The target is the transcriptional regulator MraZ, from Ignavibacteriota.

Target sequence: MSFFQGQETYSIDSKGRVNIPAKMRKMLSNESNETFVVTRGTDNCVVAYPMDEWKKYQTQLQALNQYDEKNRYFLRVLLMWSDEVSLDSQNRISLPKRLIEFAGIDKKVLIMGMVDKIEFWNPETFEESINNFGESYEDVAKFVMTKKED

Starting minibinder: DEEFRSSLRFRYNFLQFLFNMYVNAMKKAKSDAQKEAAKKNFKEDAADVLGVAAQQGHLDFVREFRKALTEGDADLEEMAKLFAEQKAKIAAQ

Predicted complex (target, then binder):
Amino acid sequence: MSFFQGQETYSIDSKGRVNIPAKMRKMLSNESNETFVVTRGTDNCVVAYPMDEWKKYQTQLQALNQYDEKNRYFLRVLLMWSDEVSLDSQNRISLPKRLIEFAGIDKKVLIMGMVDKIEFWNPETFEESINNFGESYEDVAKFVMTKKED
Amino acid sequence: DEEFRSSLRFRYNFLQFLFNMYVNAMKKAKSDAQKEAAKKNFKEDAADVLGVAAQQGHLDFVREFRKALTEGDADLEEMAKLFAEQKAKIAAQ
């Protein structure tokens, strides 16, 4: 089971390749086969799921009612933005251009471990997302730690 | 190259995923209207996958599936055979 944590700011090259921090690579399960599915985040960021985490997600997606228009829309967006990428011999993955543009990533990439996934951000966009959330961290933490599961 | 082959595998897998949803919807359908809706939804969603695959240069893959969706009208048995054939072609690369 993967448990990604920490953050690093790295450069991205002209072909969209970015190194994955060694600390995060060490947390990859053998079942991932050093392969990720990259897609858009719910914020303006790129999300990379290790292949074993992606397969768990796919199982959940197959249970969706395809007659539901929102489910179909979600699947279409997922299809257009997702692709498979693997670590190369230099421990890099290649982010598709569309995802780089969606995230507003230029030359520097903030790479964040987010438990079962890795996020790639424009550093300034990340700061804005945190600063403009509208509630204090303390209030949100209290809410999250006391809410009941659906 | 490896990126080209990887993108083809992903498009195939996602198209297979959509097909599995179509099969499940056909199994659960209680009316001809529901069966036609399942087919229509699959054809639309598959067309989106094939559009991305075409942009990525997977032209033979796209042509075969577009033929099955249009001329074959997304027939379940024909689609299953096509998926098996394409899986073998991708594995041979």

All the complexes here are modeled, and the binding outcomes are predictions drawn from them rather than measurements.

## Met21→Glu

Met21, on the binder's first helix, rests against the target's Gln66 and Leu75. For binding to the target, Met21→Glu is predicted to be detrimental, and the starting design stays the running best. No reliable pose emerges, probably because a negative charge sits poorly beside a leucine.

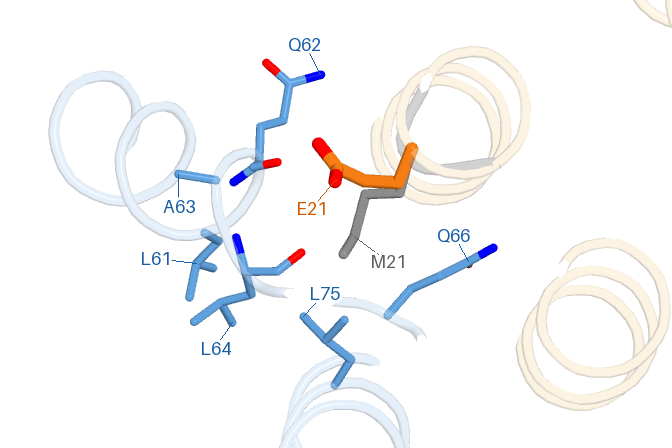
Met21→Glu laid onto the earlier pose near target Gln66 and Leu75, with the old side chain gray, the new one orange and target residues blue. These views use one predicted model apiece and draw its polar contacts as dashes; the text follows the consensus of the predictions, so the two can differ.

## Phe10→Leu + Phe17→Glu + Asn24→Lys

Along the same helix, Phe10 covers the target's Val37, Ser82, Asp83 and Glu84, Phe17 meets its Leu61, Gln62 and Leu75, and Asn24 grazes its Gln62. Carrying these mutations, the binder forms a weaker predicted interaction than the running best. Its placement becomes uncertain. Shrinking one nonpolar side chain and charging another could each contribute.

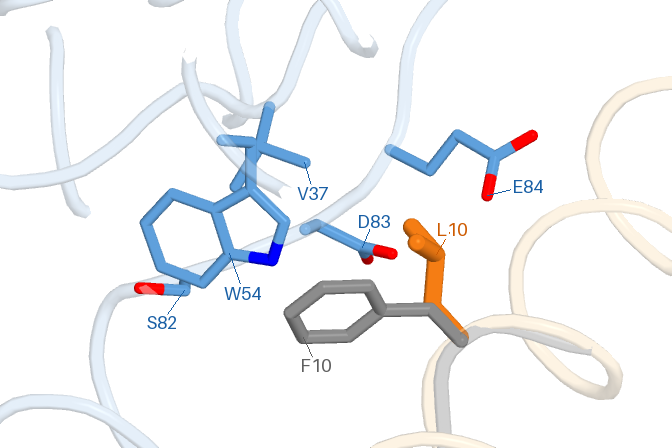
Phe10→Leu laid onto the earlier pose, with target Val37, Ser82, Asp83 and Glu84.

## Asp48→Ala

Asp48, on the binder's second helix, forms a salt bridge with the target's Arg76. The model suggests that Asp48→Ala leaves affinity about where it was, and it is not kept. Alanine still touches Arg76 and also meets the target's Met80, so nonpolar contact may compensate for the missing charge.

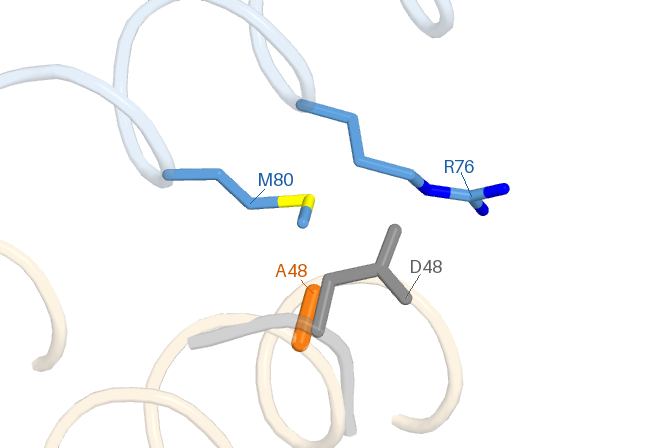
Asp48→Ala beside target Arg76 and Met80.

## Phe17→Pro + Asp45→Lys + Gln56→Val

Let's talk about mutating Phe17 together with Asp45, which pairs with the target's Arg72 and Arg76, and Gln56, which hydrogen-bonds to its Asp83. The combination is predicted to hurt binding, and the model cannot settle on a pose. Proline may distort the first helix, lysine would face like charges, and valine's side chain cannot hydrogen-bond, but their effects can't be separated.

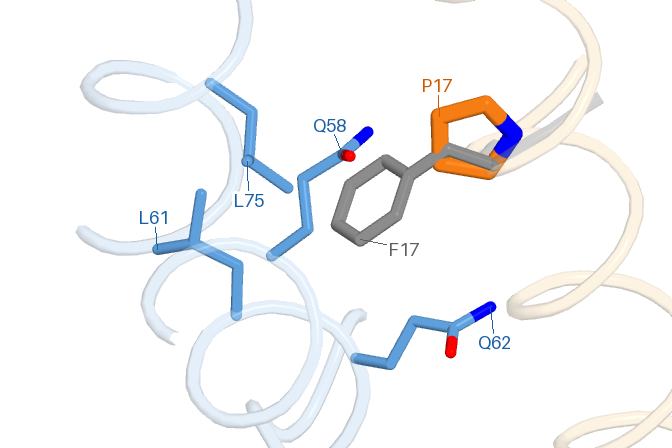
Phe17→Pro laid onto the earlier pose, with target Leu61, Gln62 and Leu75.

## Tyr22→Pro

The binder's Tyr22 only brushes the target's Gln66. With Tyr22→Pro, computed binding is weaker than that of the running best, with no dependable pose. The likely trouble is the backbone: proline lacks the amide hydrogen a helix needs, and could disturb neighboring Met21.

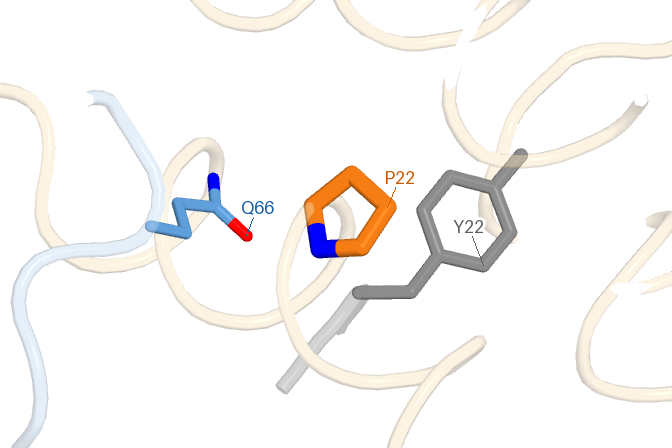
Tyr22→Pro near target Gln66.

## Leu18→Arg

Leu18, in the first helix, lies against the target's Leu79. For binding, Leu18→Arg is predicted to be detrimental. The model no longer places the binder with confidence, plausibly because a bulky, charged group is pushed into a nonpolar patch.

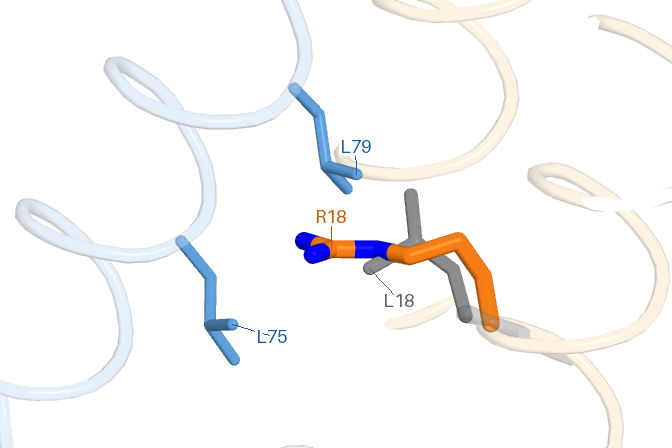
Leu18→Arg near target Leu75 and Leu79.

## Met21→Arg + Tyr22→Leu + Glu44→Asp

This variant revisits Met21 and Tyr22, both near the target's Gln66, and shortens Glu44, a second-helix partner of the target's Arg72. Carrying all three mutations, the binder forms a modeled interaction that roughly matches that of the running best, still the starting design.

Arg21 preserves the contacts with Gln66 and Leu75 and hydrogen-bonds to the backbone of the target's Leu61. Unlike glutamate, it may be long enough to mimic methionine while holding its charge clear. Leu22 still skims Gln66. Asp44 hardly reaches Arg72, while the binder's Arg9 gains a salt bridge to the target's Glu84, so gains and losses may cancel.

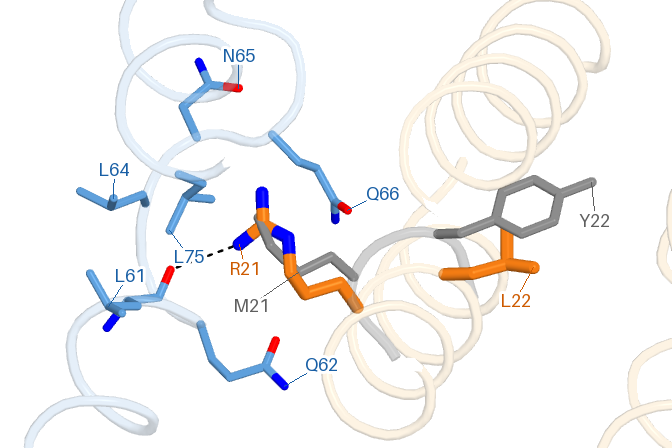
Met21→Arg and Tyr22→Leu, with target Leu61, Gln66 and Leu75.

## Phe14→Gln

Phe14, in the first helix, leans on the target's Leu79. The model suggests that Phe14→Gln leaves affinity much higher than before, and this variant becomes the running best.

Gln14 hydrogen-bonds to the target's Ser82 and to the backbone of Leu79, which the binder's Arg11 releases. The binder's Phe17 now reaches Leu79 too. Although this spot looks nonpolar, it offers polar groups that an amide can satisfy and a phenyl ring cannot, which probably explains the gain.

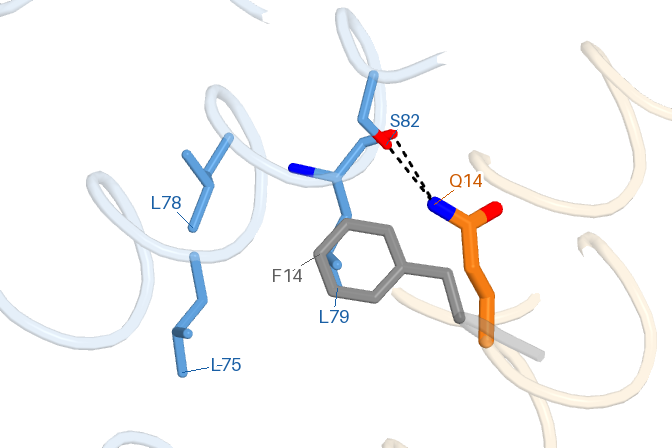
Phe14→Gln with target Leu79 and Ser82.

## Phe17→Leu + Asp45→Thr + Asp48→Val

Let's talk about Phe17, now touching the target's Gln58, Leu61, Gln62 and Leu79, along with Asp45 and Asp48, which pair with its arginines. Replacing them with leucine, threonine and valine barely changes predicted binding, so the running best stands.

Leu17 retains only Gln62, Thr45 hydrogen-bonds to Arg76, and Val48 nestles against Arg76 and Met80. The binder's Glu44 also loses its salt bridge to Arg72. New packing elsewhere, including Leu18 against the target's Leu75, may offset the lost charge pairs.

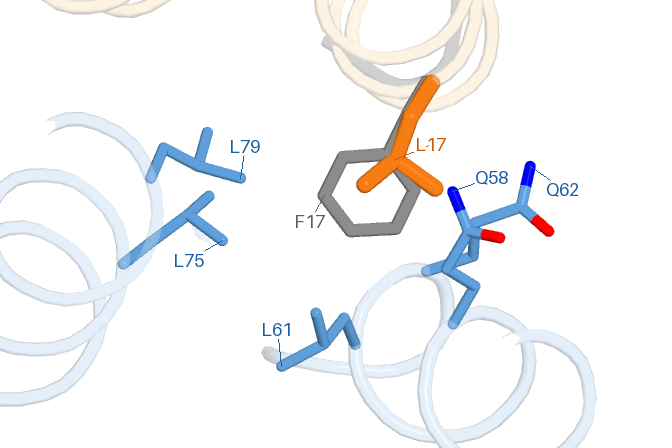
Phe17→Leu among target Gln58, Leu61, Gln62 and Leu79.

## Arg11→Tyr + Gln14→Ile + Asp45→Gln

Arg11 bonds to the target's Asp83 and Ser82 backbone, Gln14 to its Leu79 and Ser82, and Asp45 to its Arg72 and Arg76. This variant's predicted binding is far weaker than that of the running best, and no convincing pose remains. Stripping polar anchors from both helices is the likely cause, though no single mutation can be blamed.

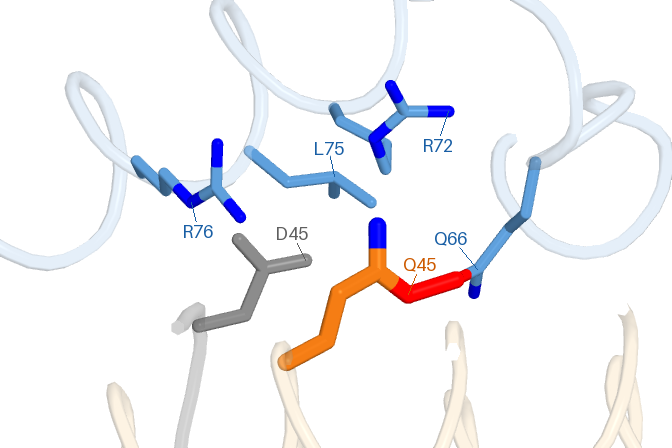
Asp45→Gln near target Arg72 and Arg76.

## Gln34→Trp + Ala38→Phe + Asn41→Glu

On the second helix, Gln34 makes a backbone hydrogen bond with the target's Tyr67, Ala38 lightly touches that tyrosine, and Asn41 lies against the target's Arg72. For binding, this combination is predicted to be strongly detrimental. The pose is unresolved. Large aromatics may crowd the Tyr67 loop, outweighing any attraction between Glu41 and Arg72.

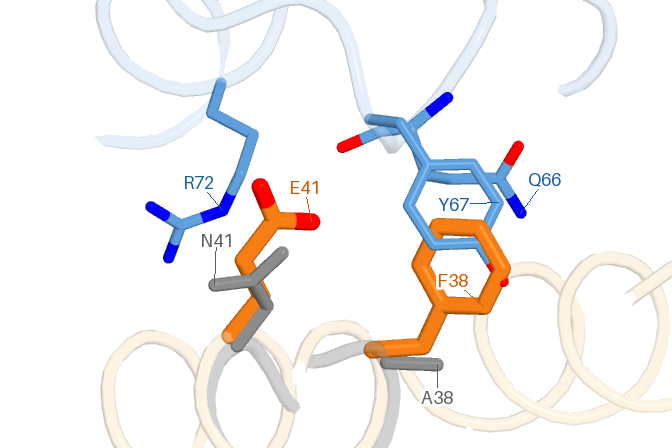
Ala38→Phe and Asn41→Glu laid onto the earlier pose, with target Gln66, Tyr67 and Arg72.

## Gln56→Arg

In the running best, Gln56 on the second helix scarcely meets the target's Asp83. Carrying Gln56→Arg, the binder forms a predicted interaction of about the same strength, so glutamine stays. Arg56 does make a salt bridge with Asp83, which perhaps adds little because the binder's Arg11 already pairs with it.

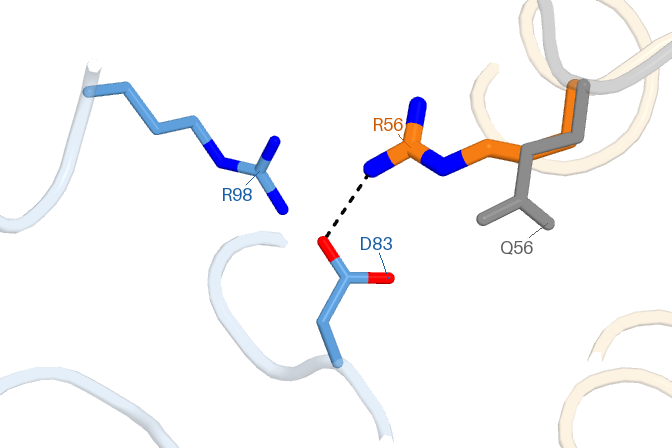
Gln56→Arg with target Asp83 and Arg98.

## Arg11→Met

Arg11 links the first helix to the target's Asp83 and Ser82 backbone. The model suggests that Arg11→Met leaves affinity far lower than before, without a trustworthy pose. Methionine is also long and flexible, so the loss points to arginine's charged, hydrogen-bonding tip as the part that matters.

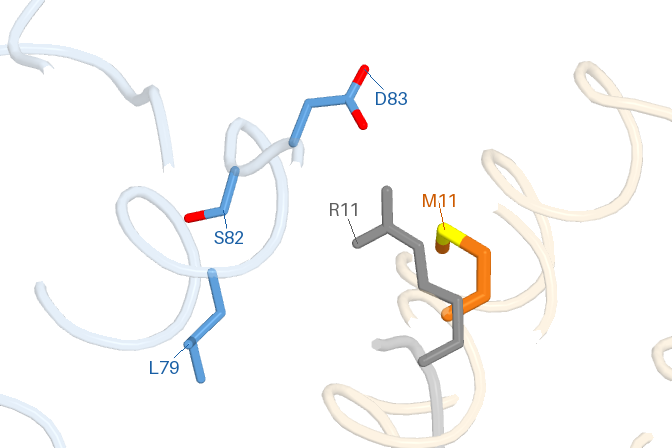
Arg11→Met near target Ser82 and Asp83.

## Phe17→Leu + Lys40→Gln + Asp48→Val

Let's talk about pairing the leucine and valine mutations with a change at Lys40, a second-helix residue with no lasting target contact. Phe17 spans the target's Gln58, Leu61, Gln62 and Leu79, while Asp48 meets its Arg76 and Met80. The combination is predicted to help binding greatly, and becomes the running best.

Leu17 touches Gln58, Val48 sits against Arg76 and Met80, and Gln40 stays off the target. The binder's Asn20 gains a hydrogen bond to Gln62, and Gln14 now packs against Leu79. A smaller residue at 17 may let the helix settle, but no mutation is isolated here. Unlike the earlier Leu17 and Val48 variant, this one keeps Asp45.

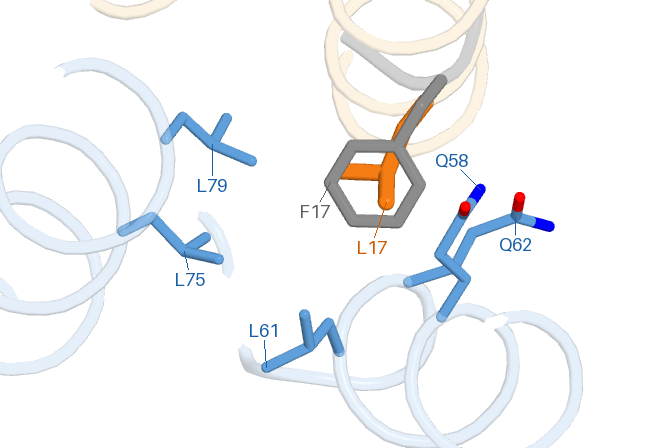
Phe17→Leu with target Gln58, Leu61, Gln62 and Leu79.

## Asp45→Thr

The binder's Asp45 still forms salt bridges with the target's Arg72 and Arg76. With Asp45→Thr alone, computed binding is far weaker than that of the running best.

Thr45 hydrogen-bonds to Arg76 but loses Arg72. On the other helix, Gln14 lets go of the target's Ser82, and Asn20 of its Gln62. The negative charge appears to steady the whole interface, and its loss may have masked a gain in the earlier Thr45 variant.

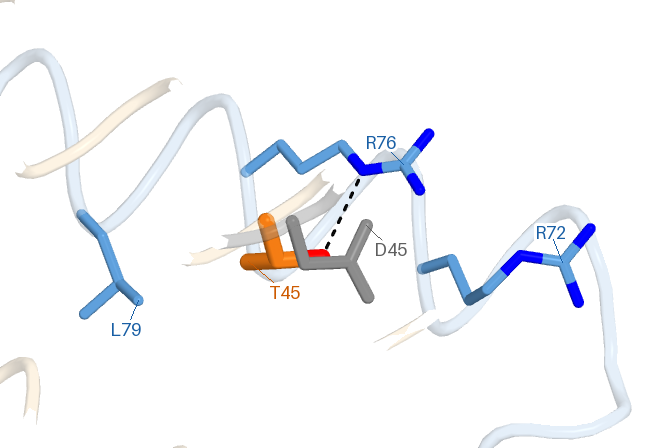
Asp45→Thr with target Arg72 and Arg76.

## Phe10→Asn + Asn20→Thr + Tyr22→Asn

On the first helix, Phe10 covers the target's Val37 and Ser82 through Glu84, Asn20 hydrogen-bonds to its Gln62, and Tyr22 grazes its Gln66. For binding, this set is predicted to be strongly detrimental and is dropped. No clear pose forms. Losing the broad ring at 10 is a plausible cause, though the other mutations may share the blame.

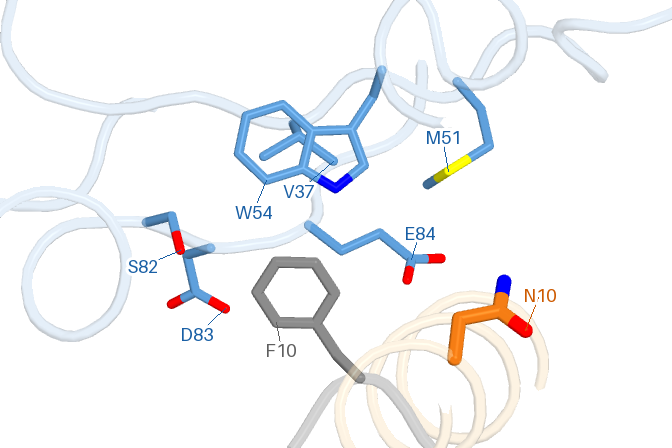
Phe10→Asn laid onto the earlier pose, with target Val37, Ser82, Asp83 and Glu84.

## What the predictions favor

The best design carries Phe14→Gln + Phe17→Leu + Lys40→Gln + Asp48→Val. It has a confidently modeled interface and is predicted to bind far better than the start.

Final sequence: DEEFRSSLRFRYNQLQLLFNMYVNAMKKAKSDAQKEAAKQNFKEDAAVVLGVAAQQGHLDFVREFRKALTEGDADLEEMAKLFAEQKAKIAAQ

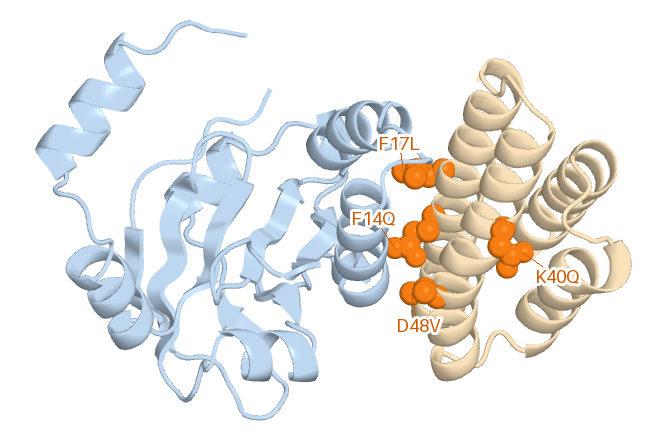
The final complex, with the target pale blue, the binder pale orange and side chains that differ from the start as orange spheres.

The predictions favor polar anchors around a nonpolar center. On the binder, that means arginine at 11 for the target's Asp83, glutamine at 14 for its Ser82 and Leu79 backbone, and aspartate at 45 for its Arg72 and Arg76. Between them, the binder's Leu18 and Met21 cover the target's Leu79 and Leu75, while Val48, Val49 and Val52 meet its Leu79 and Met80. Position 48 does not appear to need a charge.

Evidence from combined mutations, which is less certain, favors Phe10 over the target's Val37, leucine at 17, Asn20 beside the target's Gln62, and a small residue at 38 against its Tyr67.

The predictions argue against proline in the first helix, arginine at 18, glutamate at 21, probably bulky aromatics by the target's Tyr67, and above all removing the charge at 11 or 45.